# Side-chain swaps in an antibody Fv against a discoidin domain-containing protein

The target, from a Comamonadaceae discoidin domain-containing protein: MAAVRLGHTERVQRYAVTSSFDQVPRDPKDWQFQGSNDGSTWTTLDTQSDQAFAKRVELKTYAIANPASYRYYRLKITANNGDDTFTDLSELGLLFSRPQ

The starting Fv: VH: QVQLKQSGPGLVQPSQSLSITCTVSGFSLTNHLVHWVRQSPGKGLEWLGVILNEIDTYYNTPFTSRLSINKDNSKSQVFFKMNSLQSNDTAIYYCARSNRYRPFALDYWGQGTLVTVSA VL: DILLTQSPVILSVSPGERVSFSCRASQSVFMFFHWYQQRTNGSPRLLIKYLSTLADGIPSRFSGSGSGTDFTLSINSVESEDIADYYCQQYGNNGITFGAGTKLELK

The predicted pose of the binder on its target:
Amino acid sequence: MAAVRLGHTERVQRYAVTSSFDQVPRDPKDWQFQGSNDGSTWTTLDTQSDQAFAKRVELKTYAIANPASYRYYRLKITANNGDDTFTDLSELGLLFSRPQ
Amino acid sequence: QVQLKQSGPGLVQPSQSLSITCTVSGFSLTNHLVHWVRQSPGKGLEWLGVILNEIDTYYNTPFTSRLSINKDNSKSQVFFKMNSLQSNDTAIYYCARSNRYRPFALDYWGQGTLVTVSA
Amino acid sequence: DILLTQSPVILSVSPGERVSFSCRASQSVFMFFHWYQQRTNGSPRLLIKYLSTLADGIPSRFSGSGSGTDFTLSINSVESEDIADYYCQQYGNNGITFGAGTKLELK
């Protein structure tokens, strides 16, 4: 699970998941991208299944259909690409609009 | 103390190849990436590419056909090769480091290698 | 491709003044946005990472802000050692690009 805490709330319109330079089976496959304002109550903003990364350190981007403003964002990974023990990624990125 | 030291300057004839070695110290090539970036008066800073592991590379699209980056983790060396140089490839070439979790934040840079391609 | 346009090309200031560097992206970019300093005859040096985080060893007079398409690097009180070129960088779908730089010089 990867998370980002912002200095103030931001309206995230797109996010990016970058694969690590480790083995392909450790790549995220299924996840929920979530937002929160208190760090405890999370709203699912995007759900992805059966994702795969063609190369190491590949940046894949995803749109959010109904953006809203949150202080915290996370990638809750629910399955990897076959590793029994580890799930890994290089980084989670956010693209957000101007503060309101 | 993190250091990236590059092999010396070069004069290259048109259509020839450029080779630069970046020798690193103070960090491991298993947990860090070494990128190549060049700087010229006409085009400024241009990212060229990075070797990601023993097999995989990520090259900037215009350079894909003529760029080859390799490394030897045990020798702490990264090898840059670019083929078919022309006069507009004249630039200062840098190696620069990032870590695996921040792969495109280039926190330490080599001293640069001035490469001149004769007209 | 994402273009980063830095303005102005040259900033001329006196020591102690506050200065701001502008970088505008041709489209919205991710928070993978960094600033570099390059002194005469030197290599680039990472200054600000991820919009606003100071890199190791960077004095607190430097700050970064912005999001989306508009980004600002600021020095709240310029010192002579700050005379350099400053570059912005982004990473996203179309790879890595740098701005053309802004030169900071003394009046």
């Amino acid at each position: 699970m990867a998370a980002v805490r912002l200095g103030h709330t931001e309206r995230v319109q797109r996010y990016a998941v970058t694969s690590s330079f480790d083995q392909v089976p450790r790549d995220p496959k299924d996840w929920q991208f979530q937002g929160s304002n208190d760090g405890s109550t999370w709203t699912t903003l995007d759900t992805q299944s059966d994702q795969a990364f063609a190369k190491r350190v590949e940046l894949k981007t995803y749109a959010i259909a109904n953006p809203a403003s949150y202080r915290y964002y996370r990638l809750k990974i629910t399955a990897n690409n076959g590793d029994d023990t580890f799930t890994d990624l290089s980084e989670l990125g956010l693209l957000f609009s101007r503060p309101q | 103390q993190v250091q990236l030291k590059q092999s010396g300057p070069g004069l290259v004839q048109p259509s020839q190849s450029l080779s630069i070695t970046c020798t690193v110290s103070g960090f491991s090539l298993t947990n860090h990436l070494v990128h190549w970036v060049r700087q010229s008066p006409g085009k400024g800073l241009e990212w060229l590419g990075v070797i990601l592991n023993e097999i995989d590379t990520y090259y900037n699209t215009p350079f894909t056909s003529r760029l080859s980056i390799n490394k030897d983790n045990s020798k702490s060396q990264v090898f840059f090769k670019m083929n078919s140089l022309q006069s507009n490839d004249t630039a200062i070439y840098y190696c620069a480091r990032s870590n695996r979790y921040r792969p495109f934040a280039l926190d330490y840079w080599g001293q640069g290698t001035l490469v001149t391609v004769s007209a | 491709d994402i273009l980063l346009t830095q303005s102005p090309v040259i900033l001329s200031v006196s020591p102690g003044e506050r200065v701001s560097f502008s970088c505008r992206a041709s489209q919205s970019v991710f928070m993978f946005f960094h600033w570099y300093q390059q002194r005469t005859n030197g290599s680039p040096r990472l200054l600000i990472k991820y919009l606003s985080t100071l890199a190791d060893g960077i004095p607190s007079r430097f700050s970064g802000s912005g999001s989306g398409t508009d980004f600002t690097l600021s020095i709240n009180s310029v010192e002579s050692e700050d005379i350099a070129d400053y570059y912005c960088q982004q990473y996203g779908n179309n790879g890595i690009t740098f701005g053309a730089g802004t030169k900071l010089e003394l009046k």

The site consists mostly of strands. VL covers a stretch from target Glu91 to Phe96, along with nearby Ala16, Leu59 and Thr61, while VH meets the region around target Phe21, Arg56 and Val57. Binder residues are labelled VH or VL, and numbering is sequential along each chain.

The structures here are modelled, so read every effect on binding as a prediction rather than a measurement. Each candidate is made from the baseline, meaning the best design so far, and compared with it.

## VL F30S

VL F30S is predicted to be very harmful. In the baseline, this CDR-L1 phenylalanine lies across target Arg14, Tyr15, Ala16, Thr61 and Gly93 through Leu95. With serine, the complex has no reliably modelled arrangement, plausibly because a small polar group cannot cover so broad a patch.

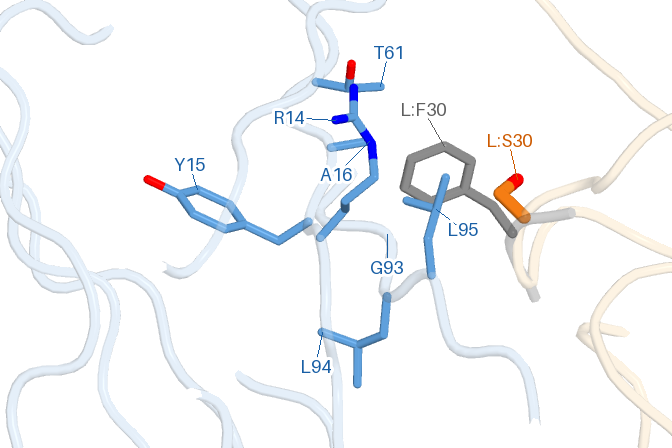
VL F30S, with the old side chain in gray, the new one in orange and target residues including Arg14, Ala16 and Leu95 in blue. Only one of the repeated predictions is pictured each time, with dashes for its possible hydrogen bonds; only those that persist from model to model count as bonds in the text.

## VL N93D

With VL N93D, computed binding stays about level. The CDR-L3 asparagine only grazes target Leu59 and Thr61, whereas aspartate forms a salt bridge with target Arg14 and a hydrogen bond to Thr61. Meanwhile, VH Asp56 and VH Phe104 lose their contacts with target Arg56 and Val57, which may cancel the gain. The baseline is unchanged.

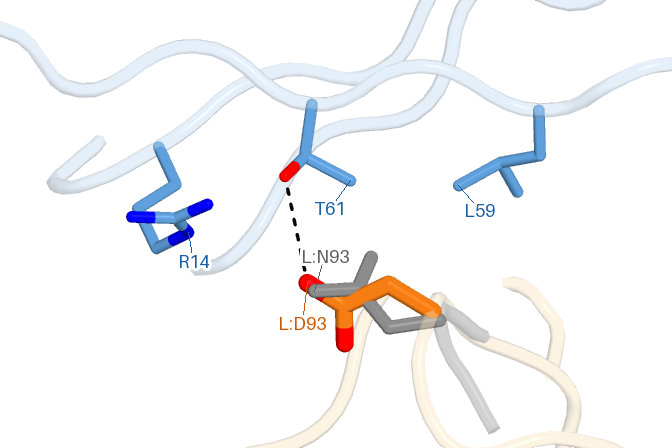
VL N93D beside target Arg14, Leu59 and Thr61.

## VH P103Y

VH P103Y is predicted to destabilize the complex severely. The CDR-H3 proline rests against target Val57 and Glu91, and the tyrosine version finds no dependable placement. The larger ring may not fit, or the loop may need proline's restricted backbone. Proline stays.

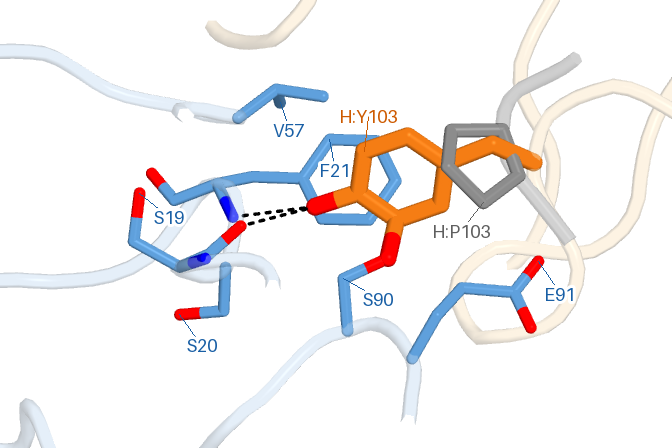
VH P103Y with target Phe21, Val57 and Glu91 among the surrounding residues.

## VH N53V and VL G92V

Together, VH N53V and VL G92V are expected to hurt badly. Both original residues are marginal contacts: VH Asn53 in CDR-H2 brushes target Phe21 and Arg56, and VL Gly92 in CDR-L3 brushes target Leu59. How the candidate sits on the target is uncertain. Asparagine and glycine can adopt backbone angles that valine disfavors, so loop distortion is possible, but neither swap can be singled out. Both are dropped.

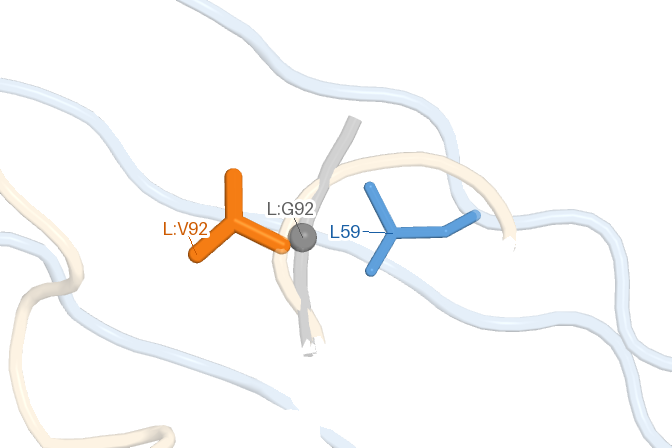
VL G92V near target Leu59, with the candidate overlaid on the baseline's pose.

## VL V29F

Computed binding falls sharply with VL V29F. This CDR-L1 valine hardly reaches target Leu95, yet replacing it leaves no trustworthy model of the complex. The extra bulk might disturb the loop that positions neighboring VL Phe30 and Met31. Valine is retained.

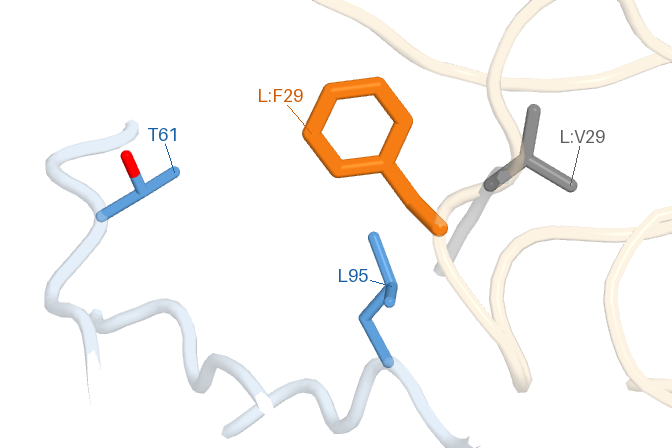
VL V29F superimposed on the baseline's pose, near target Thr61 and Leu95.

## VL L51G

VL L51G is predicted to be strongly harmful and is not kept. The CDR-L2 leucine leans on target Phe96, while glycine holds no consistent contact. Other contacts shift too: VL Tyr91 gains a hydrogen bond to target Glu91, and VH Arg100 loses its backbone hydrogen bond with target Ser90. That spread suggests that glycine changes how the whole Fv sits.

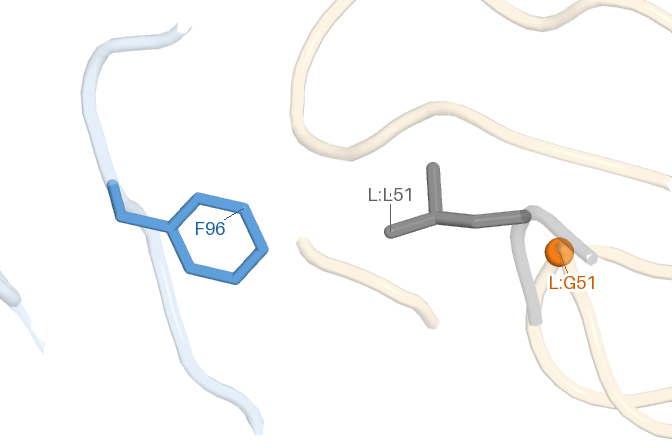
VL L51G next to target Phe96.

## VL F32H

The swap VL F32H is expected to hurt. This CDR-L1 phenylalanine spans target Leu59, Glu91, Leu92 and Gly93, but histidine keeps only Glu91 and Gly93. A more polar ring is probably a poorer match for this partly hydrophobic surface, and the baseline stands.

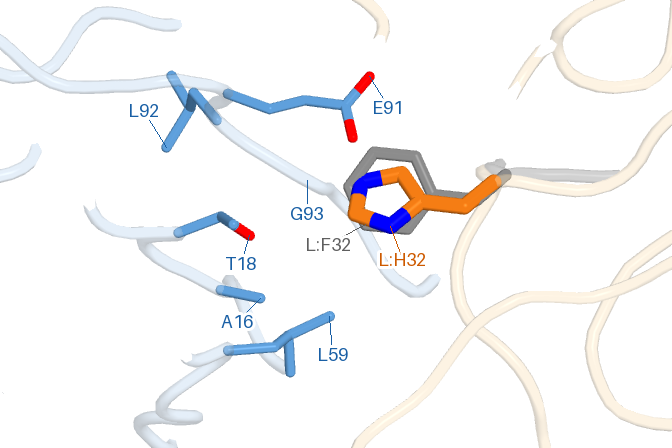
VL F32H facing target Leu59, Glu91, Leu92 and Gly93.

## VL F30I

VL F30I sends computed binding down steeply. Isoleucine still reaches target Ala16, Gly93 and Leu95 but gives up Arg14, Tyr15, Thr61 and Leu94. VL Ser28 also loses touch with target Leu95. Taken with the serine result, this suggests that hydrophobicity alone is insufficient and that the broad, flat ring matters. Phenylalanine remains.

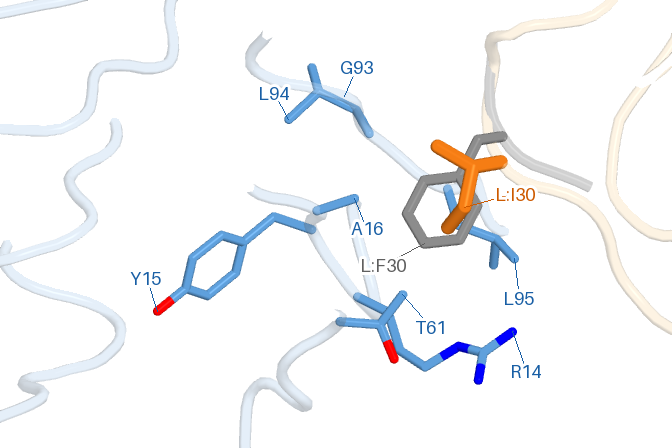
VL F30I against the target patch that includes Tyr15, Ala16, Gly93 and Leu95.

## VL F30I and VL Y50A

Combining VL F30I with VL Y50A is predicted to be harmful, though less so than F30I alone. Isoleucine again covers a reduced patch, here target Leu59, Gly93 and Leu95. In CDR-L2, alanine removes the tyrosine's hydrogen bond to target Glu91, and VH Arg102 gains a salt bridge to that glutamate. The new charge pair may soften the loss, but neither swap is carried forward.

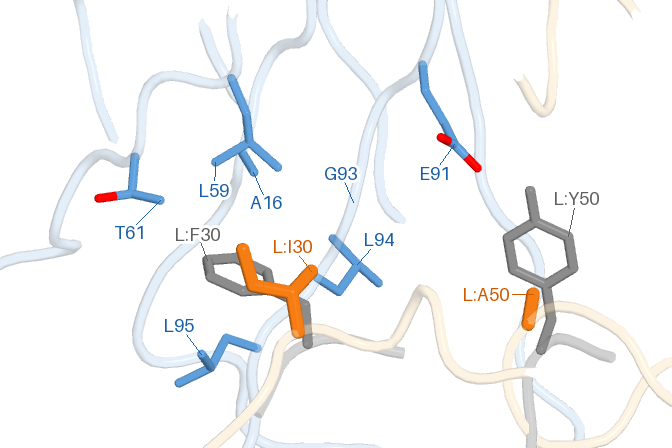
VL F30I and VL Y50A with target Leu59, Glu91, Gly93 and Leu95.

## VL Y50R

VL Y50R is predicted to stabilize the complex. Where tyrosine offers target Glu91 a hydrogen bond, arginine forms a salt bridge and also hydrogen-bonds to the backbone of target Leu92. Its long, positively charged side chain appears well suited to reaching both. Nearby, contact with target Gly93 passes from VL Phe30 to VL Met31. This candidate becomes the baseline.

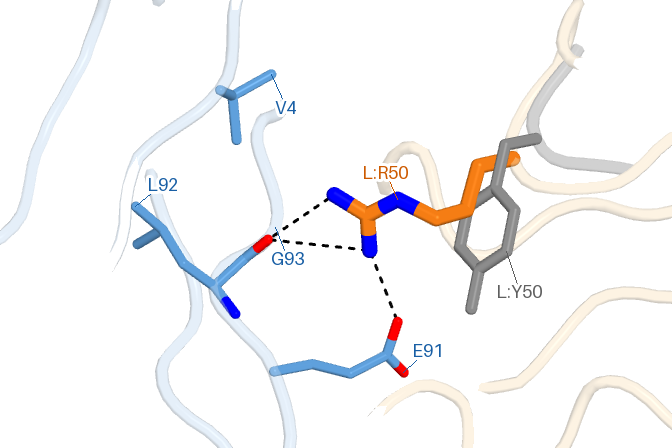
VL Y50R alongside target Val4, Glu91, Leu92 and Gly93.

## VH L52F and VL S28W

The pair VH L52F and VL S28W is expected to hurt a great deal. In CDR-H2, phenylalanine meets target Phe21 in place of the leucine's partner, Val57. In CDR-L1, tryptophan touches target Leu95 just as serine does. Elsewhere, VH Arg100, VL Leu51 and VL Tyr91 lose packing contacts, although VL Asn93 gains one. Added bulk may unseat the Fv, but either ring could be responsible, and both are discarded.

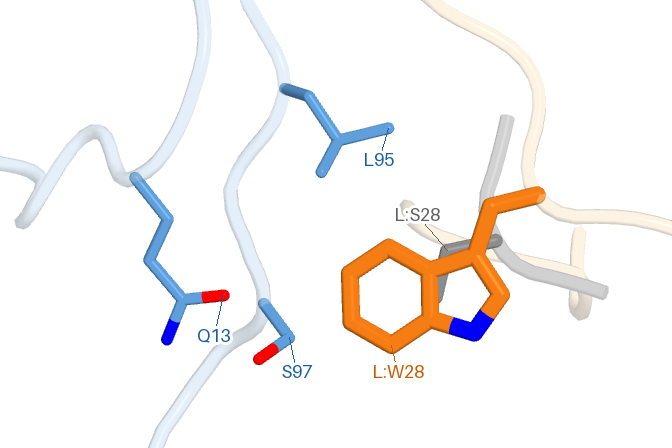
VL S28W near target Gln13, Leu95 and Ser97.

## VH D56A and VH R102S

Computed binding drops far below the baseline with VH D56A and VH R102S. Alanine in CDR-H2 makes firmer contact with target Arg56 than aspartate does, and VH Tyr58 picks up target Lys55 and the Arg56 backbone. In CDR-H3, however, serine forfeits the salt bridge that VH Arg102 makes to target Glu91 in this baseline. That loss is a plausible cause, though the swaps are not tested separately. Neither is kept.

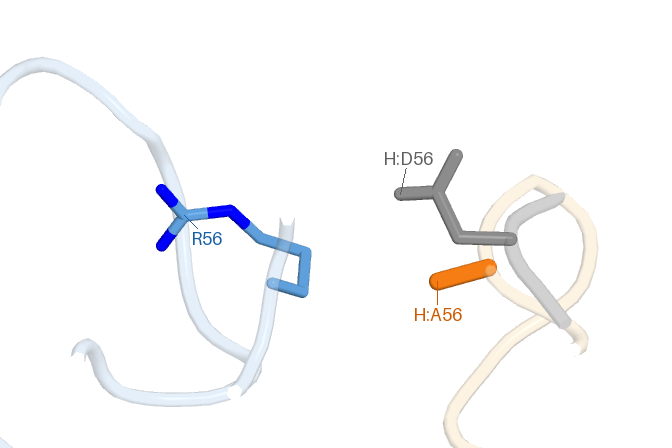
VH D56A beside target Arg56.

## VH D56Q and VL S28V

VH D56Q with VL S28V is predicted to be harmless, with no clear benefit. Glutamine settles against target Arg56, which aspartate only skims, and valine preserves the serine's contact with target Leu95. Both positions seem to tolerate moderate change, at least in combination. The baseline does not move.

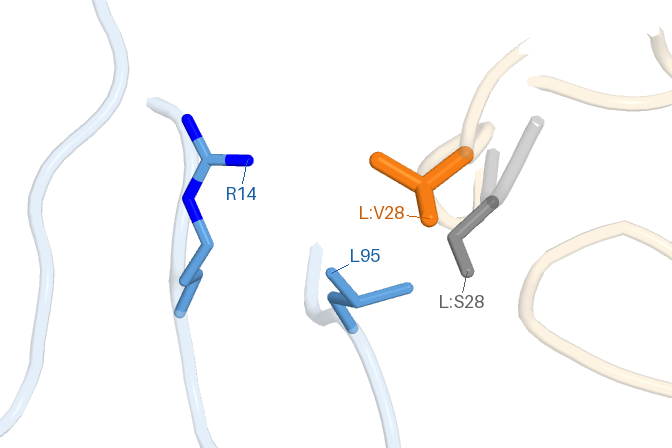
VL S28V with target Arg14 and Leu95.

## VL N93D on the VL Y50R background

In this setting, VL N93D is predicted to be helpful. As before, aspartate replaces glancing contacts with a salt bridge to target Arg14 and a hydrogen bond to target Thr61. This time VH Tyr58 also engages target Lys55 and the Arg56 backbone, and VH Leu52 reaches target Phe21, while VH Phe104 and VL Leu51 lose contacts.

The aspartate's own partners are the same in both attempts, so the difference probably lies in how the rest of the interface settles with VL Arg50 present. The swap joins the baseline.

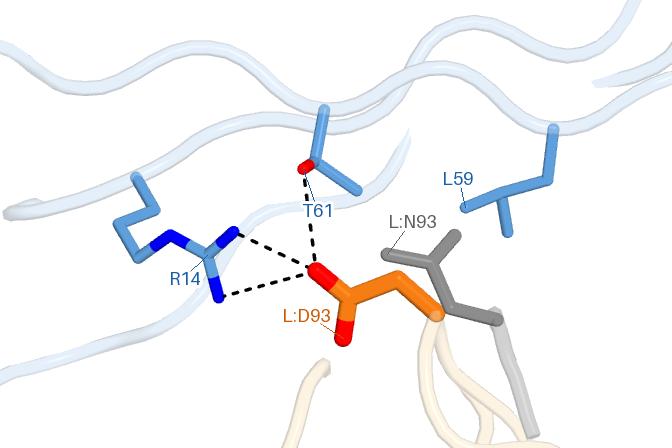
VL N93D among target Arg14, Leu59 and Thr61.

## VH L52V and VL F32M

With VH L52V and VL F32M, computed binding goes up. Valine keeps target Phe21 and Val57 but releases Arg56. Methionine keeps target Glu91 and Gly93 but releases Ala16, Leu59 and Leu92. These contacts do not explain the gain, and neither swap can take the credit alone.

Histidine at VL 32 retains the same partners yet is expected to hurt, so methionine's flexible, nonpolar chain may suit the spot better, although the backgrounds differ. Both swaps are carried forward.

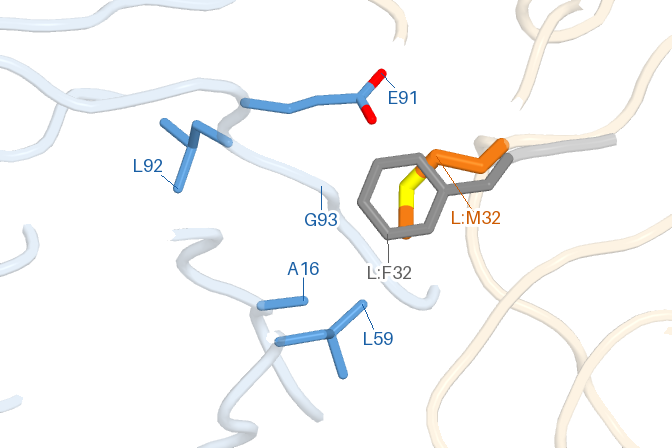
VL F32M with target Ala16, Leu59, Glu91, Leu92 and Gly93.

## VH P103A

VH P103A is predicted to destabilize the complex greatly. Alanine loses the proline's contacts with target Val57 and Glu91 and touches target Phe21 instead. Since both a large and a small replacement fare poorly, proline's shape and rigidity probably matter more than size alone. The swap is rejected.

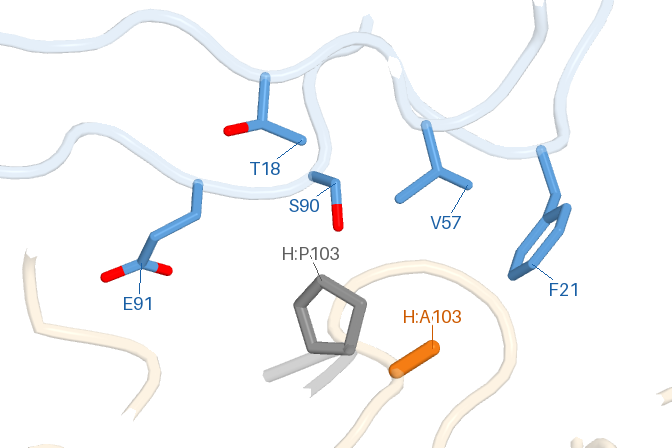
VH P103A near target Phe21, Val57 and Glu91.

## The resulting design and what the target wants

The best design overall carries VH L52V with VL F32M, Y50R and N93D: VH: QVQLKQSGPGLVQPSQSLSITCTVSGFSLTNHLVHWVRQSPGKGLEWLGVIVNEIDTYYNTPFTSRLSINKDNSKSQVFFKMNSLQSNDTAIYYCARSNRYRPFALDYWGQGTLVTVSA VL: DILLTQSPVILSVSPGERVSFSCRASQSVFMMFHWYQQRTNGSPRLLIKRLSTLADGIPSRFSGSGSGTDFTLSINSVESEDIADYYCQQYGDNGITFGAGTKLELK

Its predicted binding is far better than that of the starting Fv, and its interface is modelled with confidence.

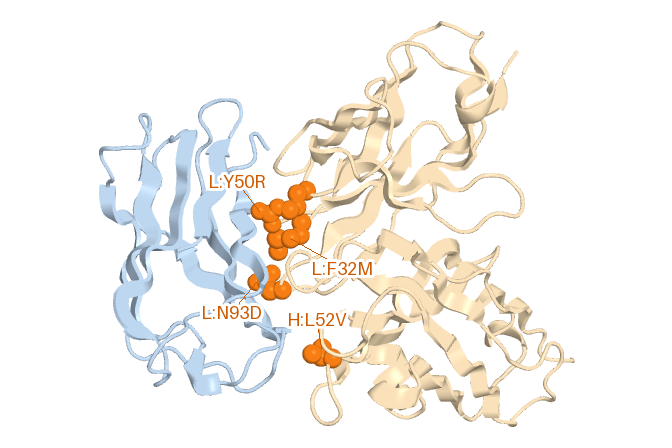
The whole final complex, with the target in pale blue, the binder in pale orange and side chains that differ from the start as orange spheres.

The predictions favor a broad aromatic ring at VL 30, over the target patch around Ala16 and Leu95, and proline at VH 103, against target Val57 and Glu91. Beside the ring, VL Met31 makes a backbone hydrogen bond with target Leu94 in both the starting and final models.

They also favor complementary charges. Arginines at VL 50 and VH 102 pair with target Glu91, and aspartate at VL 93 pairs with target Arg14, with a predicted benefit that appears once VL Arg50 is in place. Moderately sized nonpolar side chains, valine at VH 52 and methionine at VL 32, are favored as a pair.

The models argue against serine or isoleucine at VL 30, histidine at VL 32, phenylalanine at VL 29, glycine at VL 51 and replacement of VH Pro103. They also disfavor three combinations: large rings at VH 52 and VL 28, valines at VH 53 and VL 92, and VH D56A with R102S. Even a residue that scarcely meets the target may be holding a binding loop in shape.